Recognition of a DUF3572 protein by an antibody Fv

The target is a DUF3572 domain-containing protein from Alphaproteobacteria. The site in question is largely helical and mixes nonpolar side chains with charged ones, many of them acidic.

Target sequence: MTRSVETPPGGAAHGLAIQGLSFIAEDMDRLGQFLALSGFGPAELRARAGDPAFLGGVLDFLLSDEALVVAFADWAAVDPASVLALRQKLPGGSIE

Starting Fv: VH: EVQLVQSGGGLVKPGGSLRLSCAASGITFSSYHMSWVRQAPGKGLEWVSVISRLSYIFYADSVKGRFTISRDNSKNTLYLQMNSLRAEDTAVYYCARGTSSIYIGYYFDYWGQGTLVTVSS VL: DIQMTQSPSSLSASVGDRVTITCRASQSISNYLNWYQQKPGKAPKLLIYAANKLQSGVPSRFSGSGSETEFTLTISSLHPDDFATYYCQQGWLVPPPTFGQGTKVEIK

A model of the two together, with the target as the first chain:
């Protein structure tokens, strides 16, 4: 079963990051890894789901592992290259 | 076919310790998240802890710092080490196989038979 | 944490009756709501997952509906085997998964 991607006007980066959060949370291994690397607890994750800076961090996590970002892109039915491009539209997008 | 066989319960005084075991058969144990869920006498179900396939761990707030979940995939066995036990920990403890799937969320599709833990002076 | 509230806490019914149990979540959980049956002295048994999907081996007289915050378990025609306690459980997003307080279905 494959979830369809929704890309709201003017918020494609935001929409993709929300789907990224769902992708992470529905696999407890991905969720555990994300929480360990980010330093957030589960309750804080719920509270921050609408925060654009947090959502940028969600895409950073997915982009940190080539296999992970490819799996996410396949699940979301998007080009893997677009994940990096859309990340840049959220706060902190040019961090090197 | 799938069986989760539990052991290790009993009577213990407050402040004491117990270790619960849950032996799995009929499945590829390492491919599943595993949880403990408890039920106080006459009460409803309360999730206690989960250990993921890759051993990421989450606890209910009521047991953090006192309970330790672990798994040994070579023995197909899930464990719960319970320390600093309190009267309110008195319950039947179930091990449960957690199944997660994209679009379905987390649910418990197979359960062990339950092990009674009684914490009483 | 997401609070799950079941209604009613108990009910009495006769064989052949239609039984409806309601579960309310304290916030939206989309369709990540599961139903379990438990008989005295036994482990819970999964009946319904993802709000409305029937677990393998569960009779078709059981059905689930609802989304977001309001969910319903229906037994279309009660059998003697259906006298039990029923629990809803949310599995949305992050731990902890949480259960309703239970609904006891008793023989009238």
């Amino acid at each position: 079963m494959t979830r369809s991607v929704e890309t709201p006007p003017g918020g494609a980066a935001h929409g993709l990051a929300i789907q990224g959060l769902s992708f992470i949370a529905e696999d407890m291994d991905r969720l555990g890894q994300f929480l360990a690397l980010s330093g957030f607890g589960p309750a804080e994750l719920r509270a921050r789901a609408g925060d654009p800076a947090f959502l940028g961090g969600v895409l950073d996590f997915l982009l940190s592992d080539e296999a992970l970002v490819v799996a996410f892109a396949d699940w979301a039915a998007v080009d893997p290259a677009s994940v990096l491009a859309l990340r840049q539209k959220l706060p902190g997008g040019s961090i090197e | 076919e799938v069986q989760l066989v539990q052991s290790g319960g009993g009577l213990v005084k407050p402040g004491g310790s117990l270790r619960l075991s849950c032996a799995a058969s009929g499945i590829t144990f390492s491919s599943y998240h595993m949880s403990w869920v408890r039920q106080a006498p006459g009460k409803g179900l309360e999730w206690v802890s989960v250990i993921s396939r890759l051993s990421y761990i989450f606890y209910a707030d009521s047991v953090k710092g006192r309970f330790t979940i672990s798994r040994d995939n070579s023995k197909n066995t899930l464990y719960l080490q319970m320390n600093s036990l309190r009267a309110e920990d008195t319950a039947v403890y179930y091990c449960a196989r957690g199944t997660s799937s994209i679009y379905i969320g987390y649910y418990f599709d197979y359960w062990g038979q339950g092990t009674l833990v009684t914490v009483s002076s | 944490d997401i609070q799950m509230t079941q209604s009613p806490s108990s009910l009495s019914a006769s064989v052949g009756d239609r039984v409806t149990i309601t579960c309310r979540a304290s916030q939206s959980i989309s369709n990540y709501l599961n139903w379990y049956q438990q008989k005295p002295g036994k482990a819970p048994k999964l009946l319904i997952y993802a709000a409305n999907k029937l677990q393998s081996g569960v009779p078709s007289r059981f059905s689930g509906s609802g989304s977001e915050t309001e969910f319903t378990l229906t037994i279309s025609s009660l059998h003697p085997d259906d006298f039990a306690t029923y629990y809803c459980q949310q599995g949305w997003l992050v731990p902890p998964p949480t259960f309703g307080q239970g609904t006891k279905v008793e023989i009238k």

Binder residues are marked HC (heavy chain) or LC (light chain), and unmarked residues are the target's. Numbering runs sequentially along each chain and follows no antibody scheme. Every structure and every shift in binding here comes from computation, not experiment. Each mutant is built on and compared with the parent sequence, meaning the best design so far.

The first mutant has phenylalanine in place of HC Tyr106, which rests against Met28. Predicted affinity is about level with that of the parent sequence, which is retained. The ring still meets Met28, so the hydroxyl appears dispensable, although HC Ile102 loses touch with Trp75.

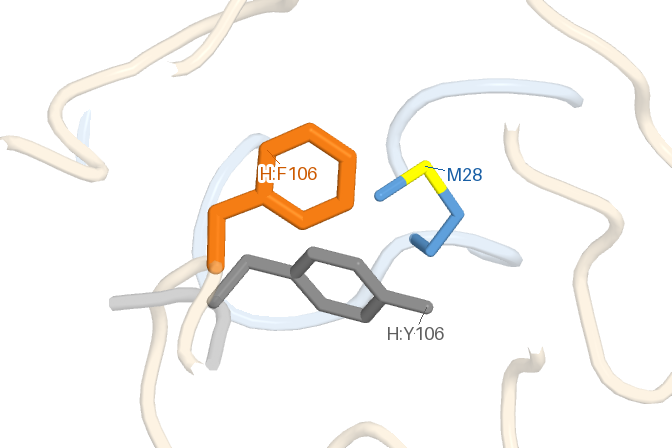
Phenylalanine in place of HC Tyr106 beside Met28, with the old side chain gray, the new one orange and target residues blue. The close-ups each come from a single predicted structure, whose polar contacts are dashed; the text goes by what most predictions agree on, which may be fewer bonds.

Next comes proline in place of HC Tyr56, which lies across Asp29, Gly32 and Gln33. Predicted affinity goes down, and the mutation is dropped. No reliable bound structure emerges, but proline probably cannot cover the same surface and may distort CDR-H2.

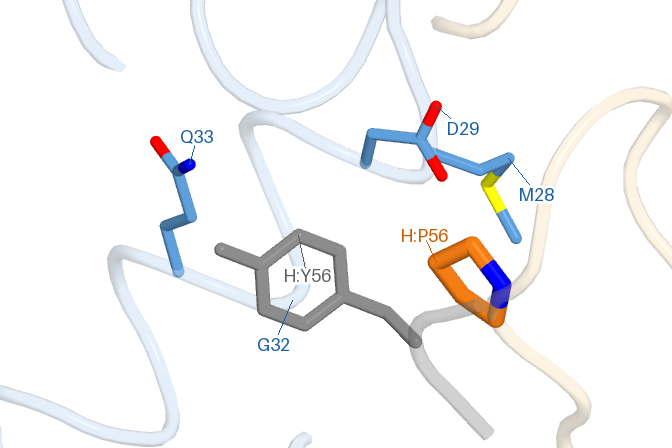
Proline in place of HC Tyr56, with Met28, Asp29, Gly32 and Gln33.

HC Phe58 sits on a nonpolar patch of Met28, Leu31, Leu35 and Pro42. With arginine in its place, computed affinity falls, and phenylalanine stays. The mutant cannot be placed with confidence, though burying a charge among these side chains is likely to be costly.

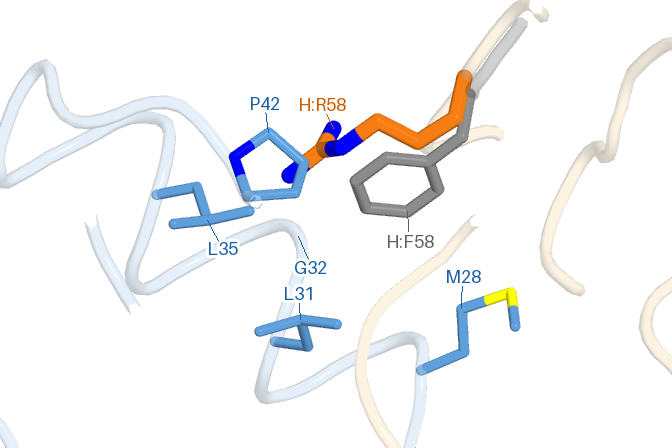
Arginine in place of HC Phe58, laid onto the parent's pose, with Met28, Leu31, Leu35 and Pro42.

Another mutant has arginine in place of HC Ile102, a CDR-H3 residue touching Trp75. What this produces is tighter predicted binding, and the mutant becomes the parent sequence. The arginine lies near Arg30, a like charge, so its contacts do not explain the gain. General attraction to the acidic site is one possibility.

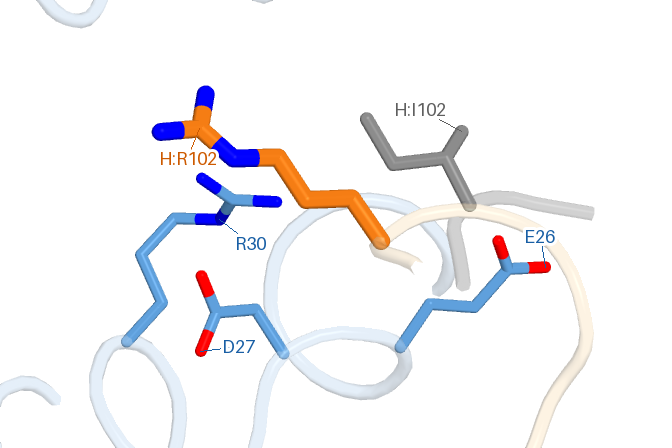
Arginine in place of HC Ile102, with the earlier binder laid onto the new pose, near Glu26, Asp27 and Arg30.

The binder is next changed by threonine in place of LC Val94, which contacts Leu31, Pro42, Leu45 and Arg46 and hydrogen-bonds to Arg46 through its backbone. Little net effect on modelled binding follows, and the parent sequence stands. Threonine keeps the three nonpolar neighbours and a hydrogen bond to Arg46, presumably because it is shaped much like valine.

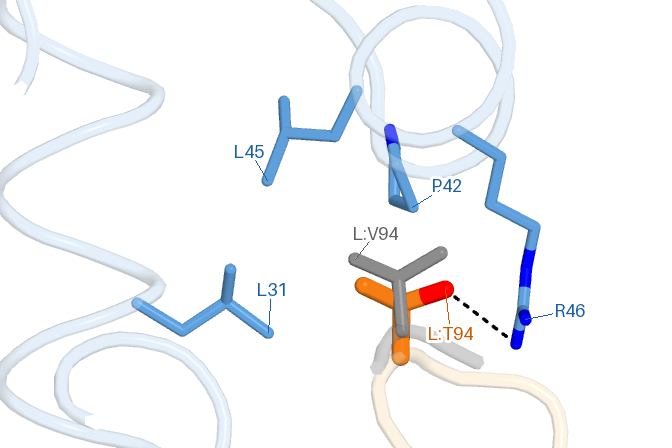
Threonine in place of LC Val94, with Leu31, Pro42, Leu45 and Arg46.

Histidine is then put in place of HC Arg53, which forms salt bridges with Asp27 and Asp29. The model suggests that this greatly hinders recognition, and it is discarded. The bound arrangement is uncertain, but a shorter, mostly neutral side chain would be poorly suited to bridging two carboxylates.

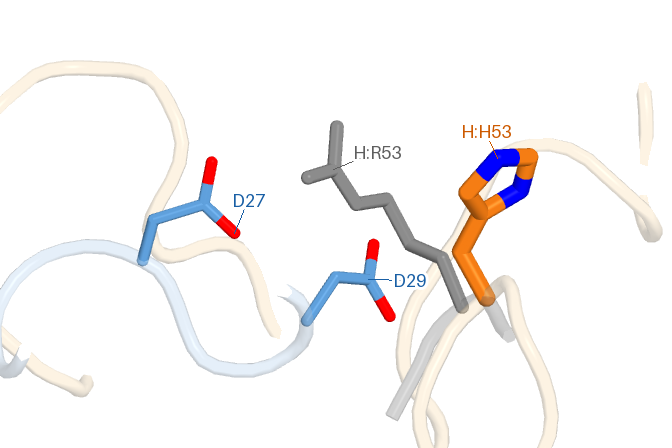
Histidine in place of HC Arg53, with Asp27 and Asp29.

The next mutation is aspartate in place of HC His33, which leans on Met28. It brings a gain in predicted affinity and joins the parent sequence. Aspartate still touches Met28, and LC Pro95 now does too. Closer packing around the methionine may outweigh the new like-charge approach to Asp29, but the contacts explain the result only in part.

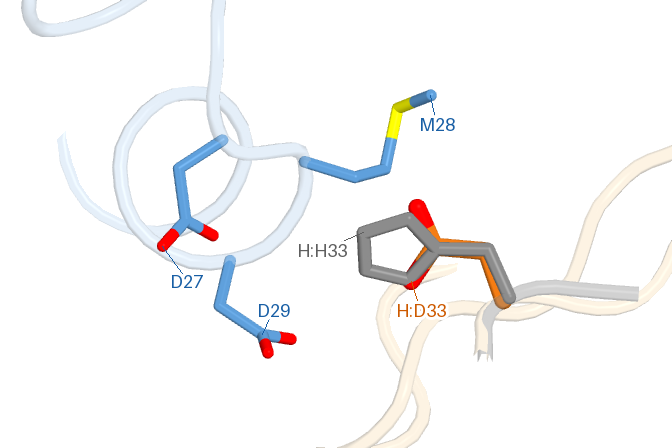
Aspartate in place of HC His33, with Asp27, Met28 and Asp29.

Tyrosine in place of HC Phe58 adds a hydroxyl to the ring that covers Met28, Leu31, Leu35 and Pro42. Predicted affinity goes down, so phenylalanine is kept. Tyrosine preserves those contacts and even hydrogen-bonds to the backbone of Gly32. As with arginine, the likely difficulty is polarity in a nonpolar patch: the new bond may not repay the cost of stripping water from the hydroxyl.

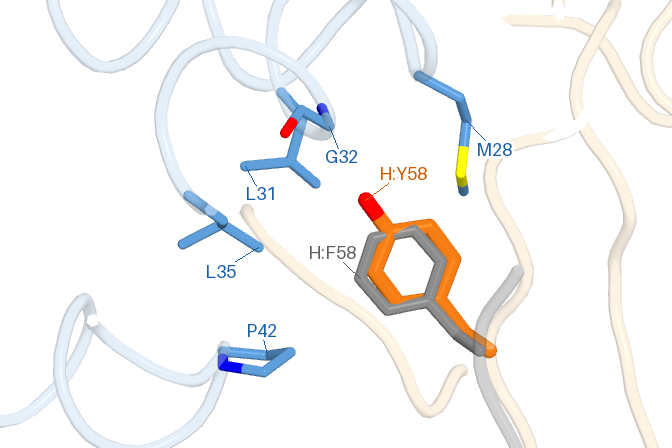
Tyrosine in place of HC Phe58, with Met28, Leu31, Gly32, Leu35 and Pro42.

HC Leu54 touches Asp29 and hydrogen-bonds to it through the main chain. With isoleucine in its place, expected affinity falls, and leucine stays. Both interactions persist, leaving the loss unexplained, although branching next to the backbone could strain the loop.

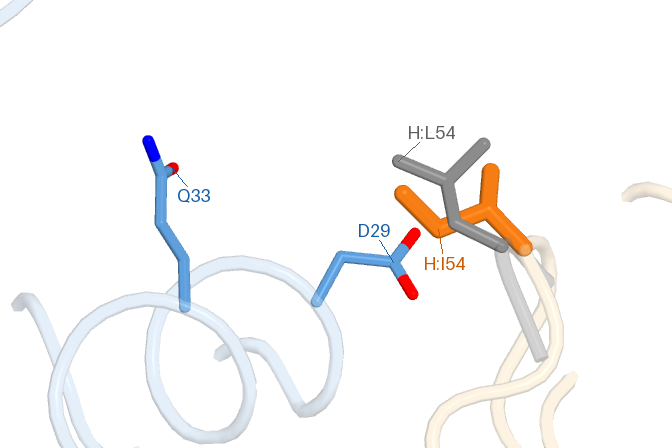
Isoleucine in place of HC Leu54, with Asp29 and Gln33.

Phenylalanine goes in place of LC Leu93, which meets Leu21, Ala25, Leu45 and Arg46. What it produces is essentially unaltered binding in the model, and it is not adopted. The ring lies on Ala25 and Glu26, HC Arg102 reaches Glu26, and LC Val94 parts from Leu31. The gains and losses seem to cancel.

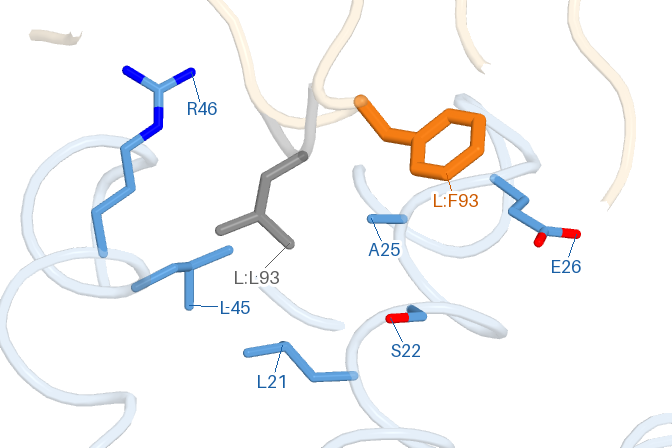
Phenylalanine in place of LC Leu93, with Leu21, Ala25, Glu26, Leu45 and Arg46.

The binder is then changed by threonine in place of HC Ser52, which abuts Met28 and hydrogen-bonds to Asp29. Severe impairment of predicted binding follows, and serine is retained. Threonine makes the same contacts, but HC Asp33 and HC Phe58 lose Met28, and LC Leu93 loses Leu21. The extra methyl group probably crowds a tight space and displaces its neighbours.

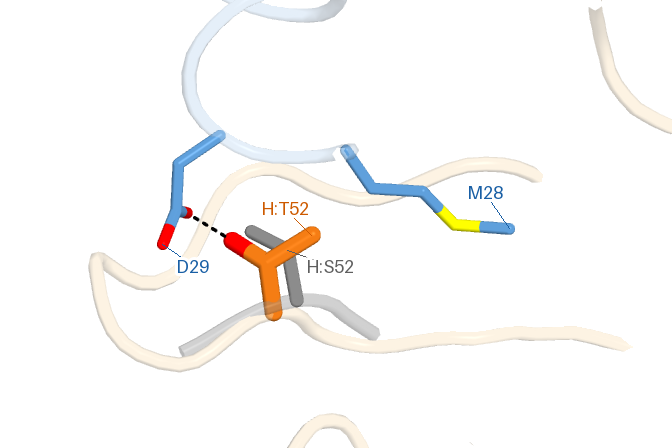
Threonine in place of HC Ser52, with Met28 and Asp29.

One mutant combines tryptophan in place of HC Asp33, isoleucine in place of HC Leu54 and threonine in place of HC Ser100. The old residues respectively touch Met28 near Asp29, hold Asp29, and hydrogen-bond to the backbone of Glu26. The model suggests that the combination strongly hinders recognition, and none of it is kept. No dependable pose is found. Tryptophan may be too bulky, and isoleucine is already unfavourable alone, but the loss cannot be apportioned.

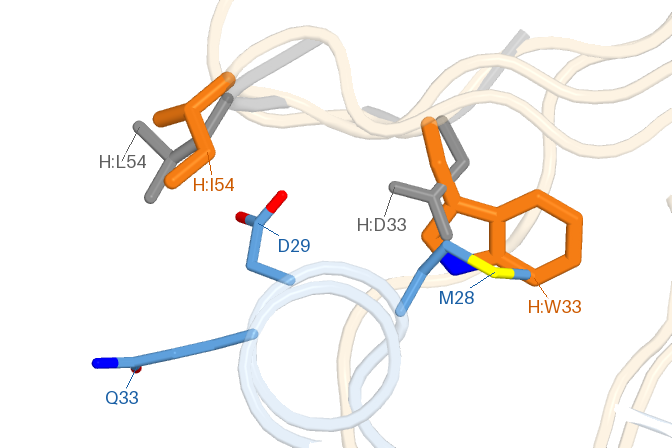
Tryptophan in place of HC Asp33 and isoleucine in place of HC Leu54, with Met28, Asp29 and Gln33.

Next is phenylalanine in place of HC Tyr103, which rests on Trp75 and hydrogen-bonds to its backbone. The result is near parity in predicted affinity, and the parent sequence is unchanged. Phenylalanine makes no lasting target contact, which suggests that the tyrosine's interactions contribute little.

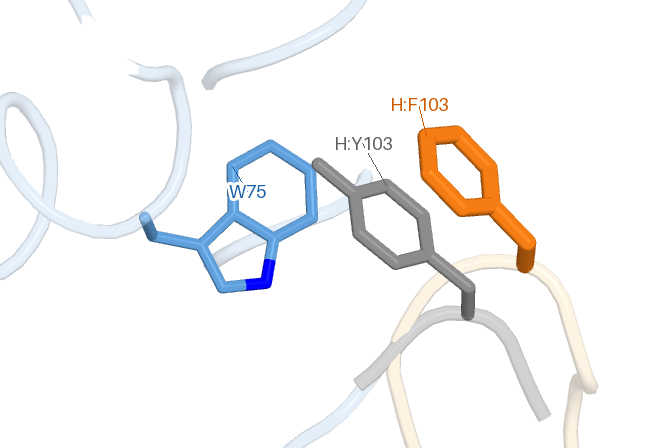
Phenylalanine in place of HC Tyr103, with Trp75.

Lysine is tried in place of HC Arg53, which pairs with Asp27 and Asp29 and lies against the latter. Predicted affinity goes up, and lysine enters the parent sequence. All these contacts remain. Taken with the histidine mutant, this points to a need for positive charge on a long side chain, though the contacts do not show why lysine outdoes arginine.

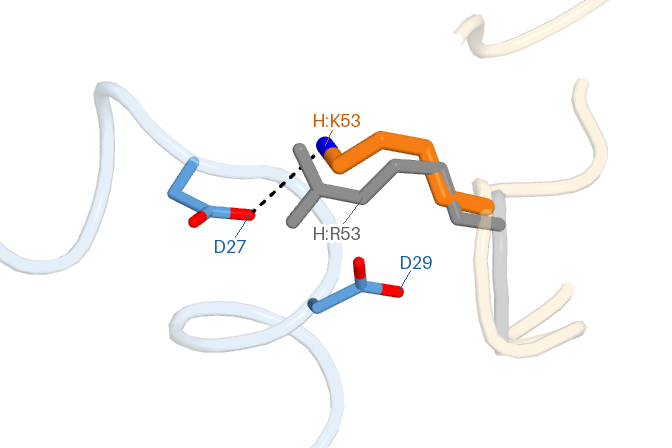
Lysine in place of HC Arg53, with Asp27 and Asp29.

HC Ser31 has no consistent contact with the target. With aspartate in its place, computed affinity stays about where it was, and serine remains. The new side chain also finds no partner, so the position is probably peripheral. Elsewhere, HC Asp33 again comes close to Asp29.

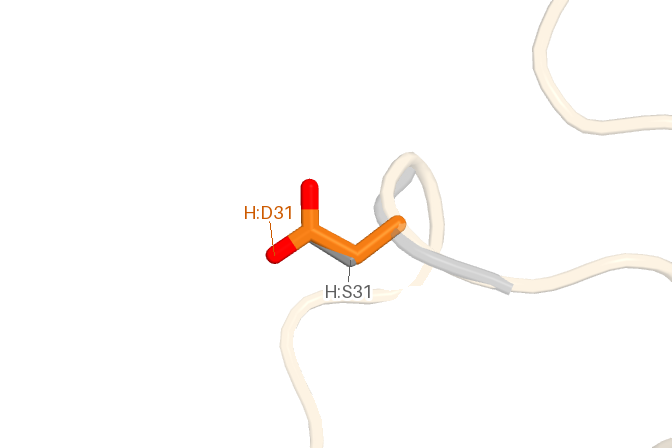
Aspartate in place of HC Ser31, with no target residue near enough to draw.

Another mutant carries arginine in place of HC Tyr103, serine in place of HC Ile104 and threonine in place of LC Val94. In the current parent sequence neither HC residue holds a steady contact, while the valine meets Leu31, Pro42, Leu45 and Arg46, with a backbone hydrogen bond to Arg46. What the three produce is tighter predicted binding, and all are carried forward. HC Arg103 and HC Ser104 hydrogen-bond to Glu26 through their backbones, and HC Arg103 also lies on Trp75 and bonds to its backbone. HC Arg102 bonds to the backbone of Asp74, and HC Ser100 settles against Glu26. Meanwhile LC Thr94 only grazes Ala25, Met28 and Leu31, LC Leu93 leaves Ala25, and HC Asp33 nears Asp29. Better seating of CDR-H3 is a plausible cause, since the threonine alone changes little in an earlier parent, but no single mutation can be credited.

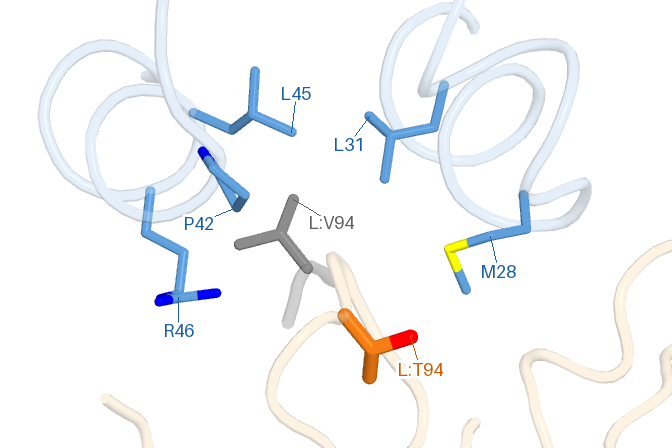
Threonine in place of LC Val94, with Met28, Leu31, Pro42, Leu45 and Arg46.

This mutant is the best design overall, with a confidently modelled interface and far better predicted binding than the starting Fv. Its new residues are HC Asp33, HC Lys53, HC Arg102, HC Arg103, HC Ser104 and LC Thr94.

Final Fv: VH: EVQLVQSGGGLVKPGGSLRLSCAASGITFSSYDMSWVRQAPGKGLEWVSVISKLSYIFYADSVKGRFTISRDNSKNTLYLQMNSLRAEDTAVYYCARGTSSRRSGYYFDYWGQGTLVTVSS VL: DIQMTQSPSSLSASVGDRVTITCRASQSISNYLNWYQQKPGKAPKLLIYAANKLQSGVPSRFSGSGSETEFTLTISSLHPDDFATYYCQQGWLTPPPTFGQGTKVEIK

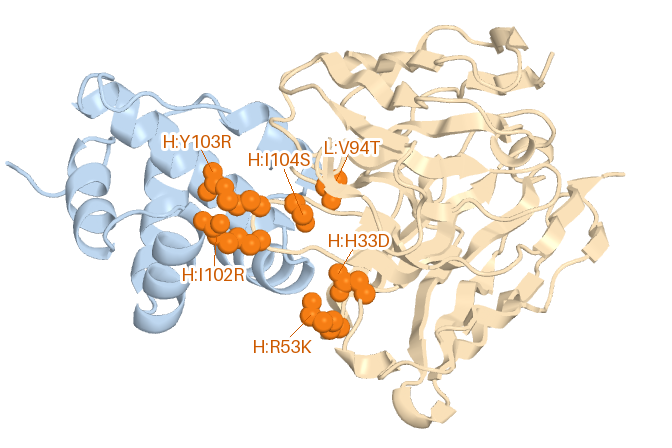
The whole final complex, with the target pale blue, the binder pale orange and side chains that differ from the start as orange spheres.

The predictions favour a binder that surrounds Met28 and engages the aspartates on either side, chiefly through CDR-H2. That means a small serine at HC 52, a long cation, preferably lysine, at HC 53, leucine at HC 54, tyrosine at HC 56, and phenylalanine at HC 58 over the nonpolar patch. Aspartate is preferred to histidine at HC 33. In CDR-H3 they favour arginine at HC 102 and, as part of a combination, arginine and serine at HC 103 and HC 104, with hydrogen bonds to Glu26 and the backbone of Asp74 and Trp75. HC 31, HC 106, LC 93 and LC 94 tolerate the substitutions tried. The predictions argue against losing the charge at HC 53, branching near the backbone at HC 52 or HC 54, proline at HC 56, and polar or charged groups at HC 58.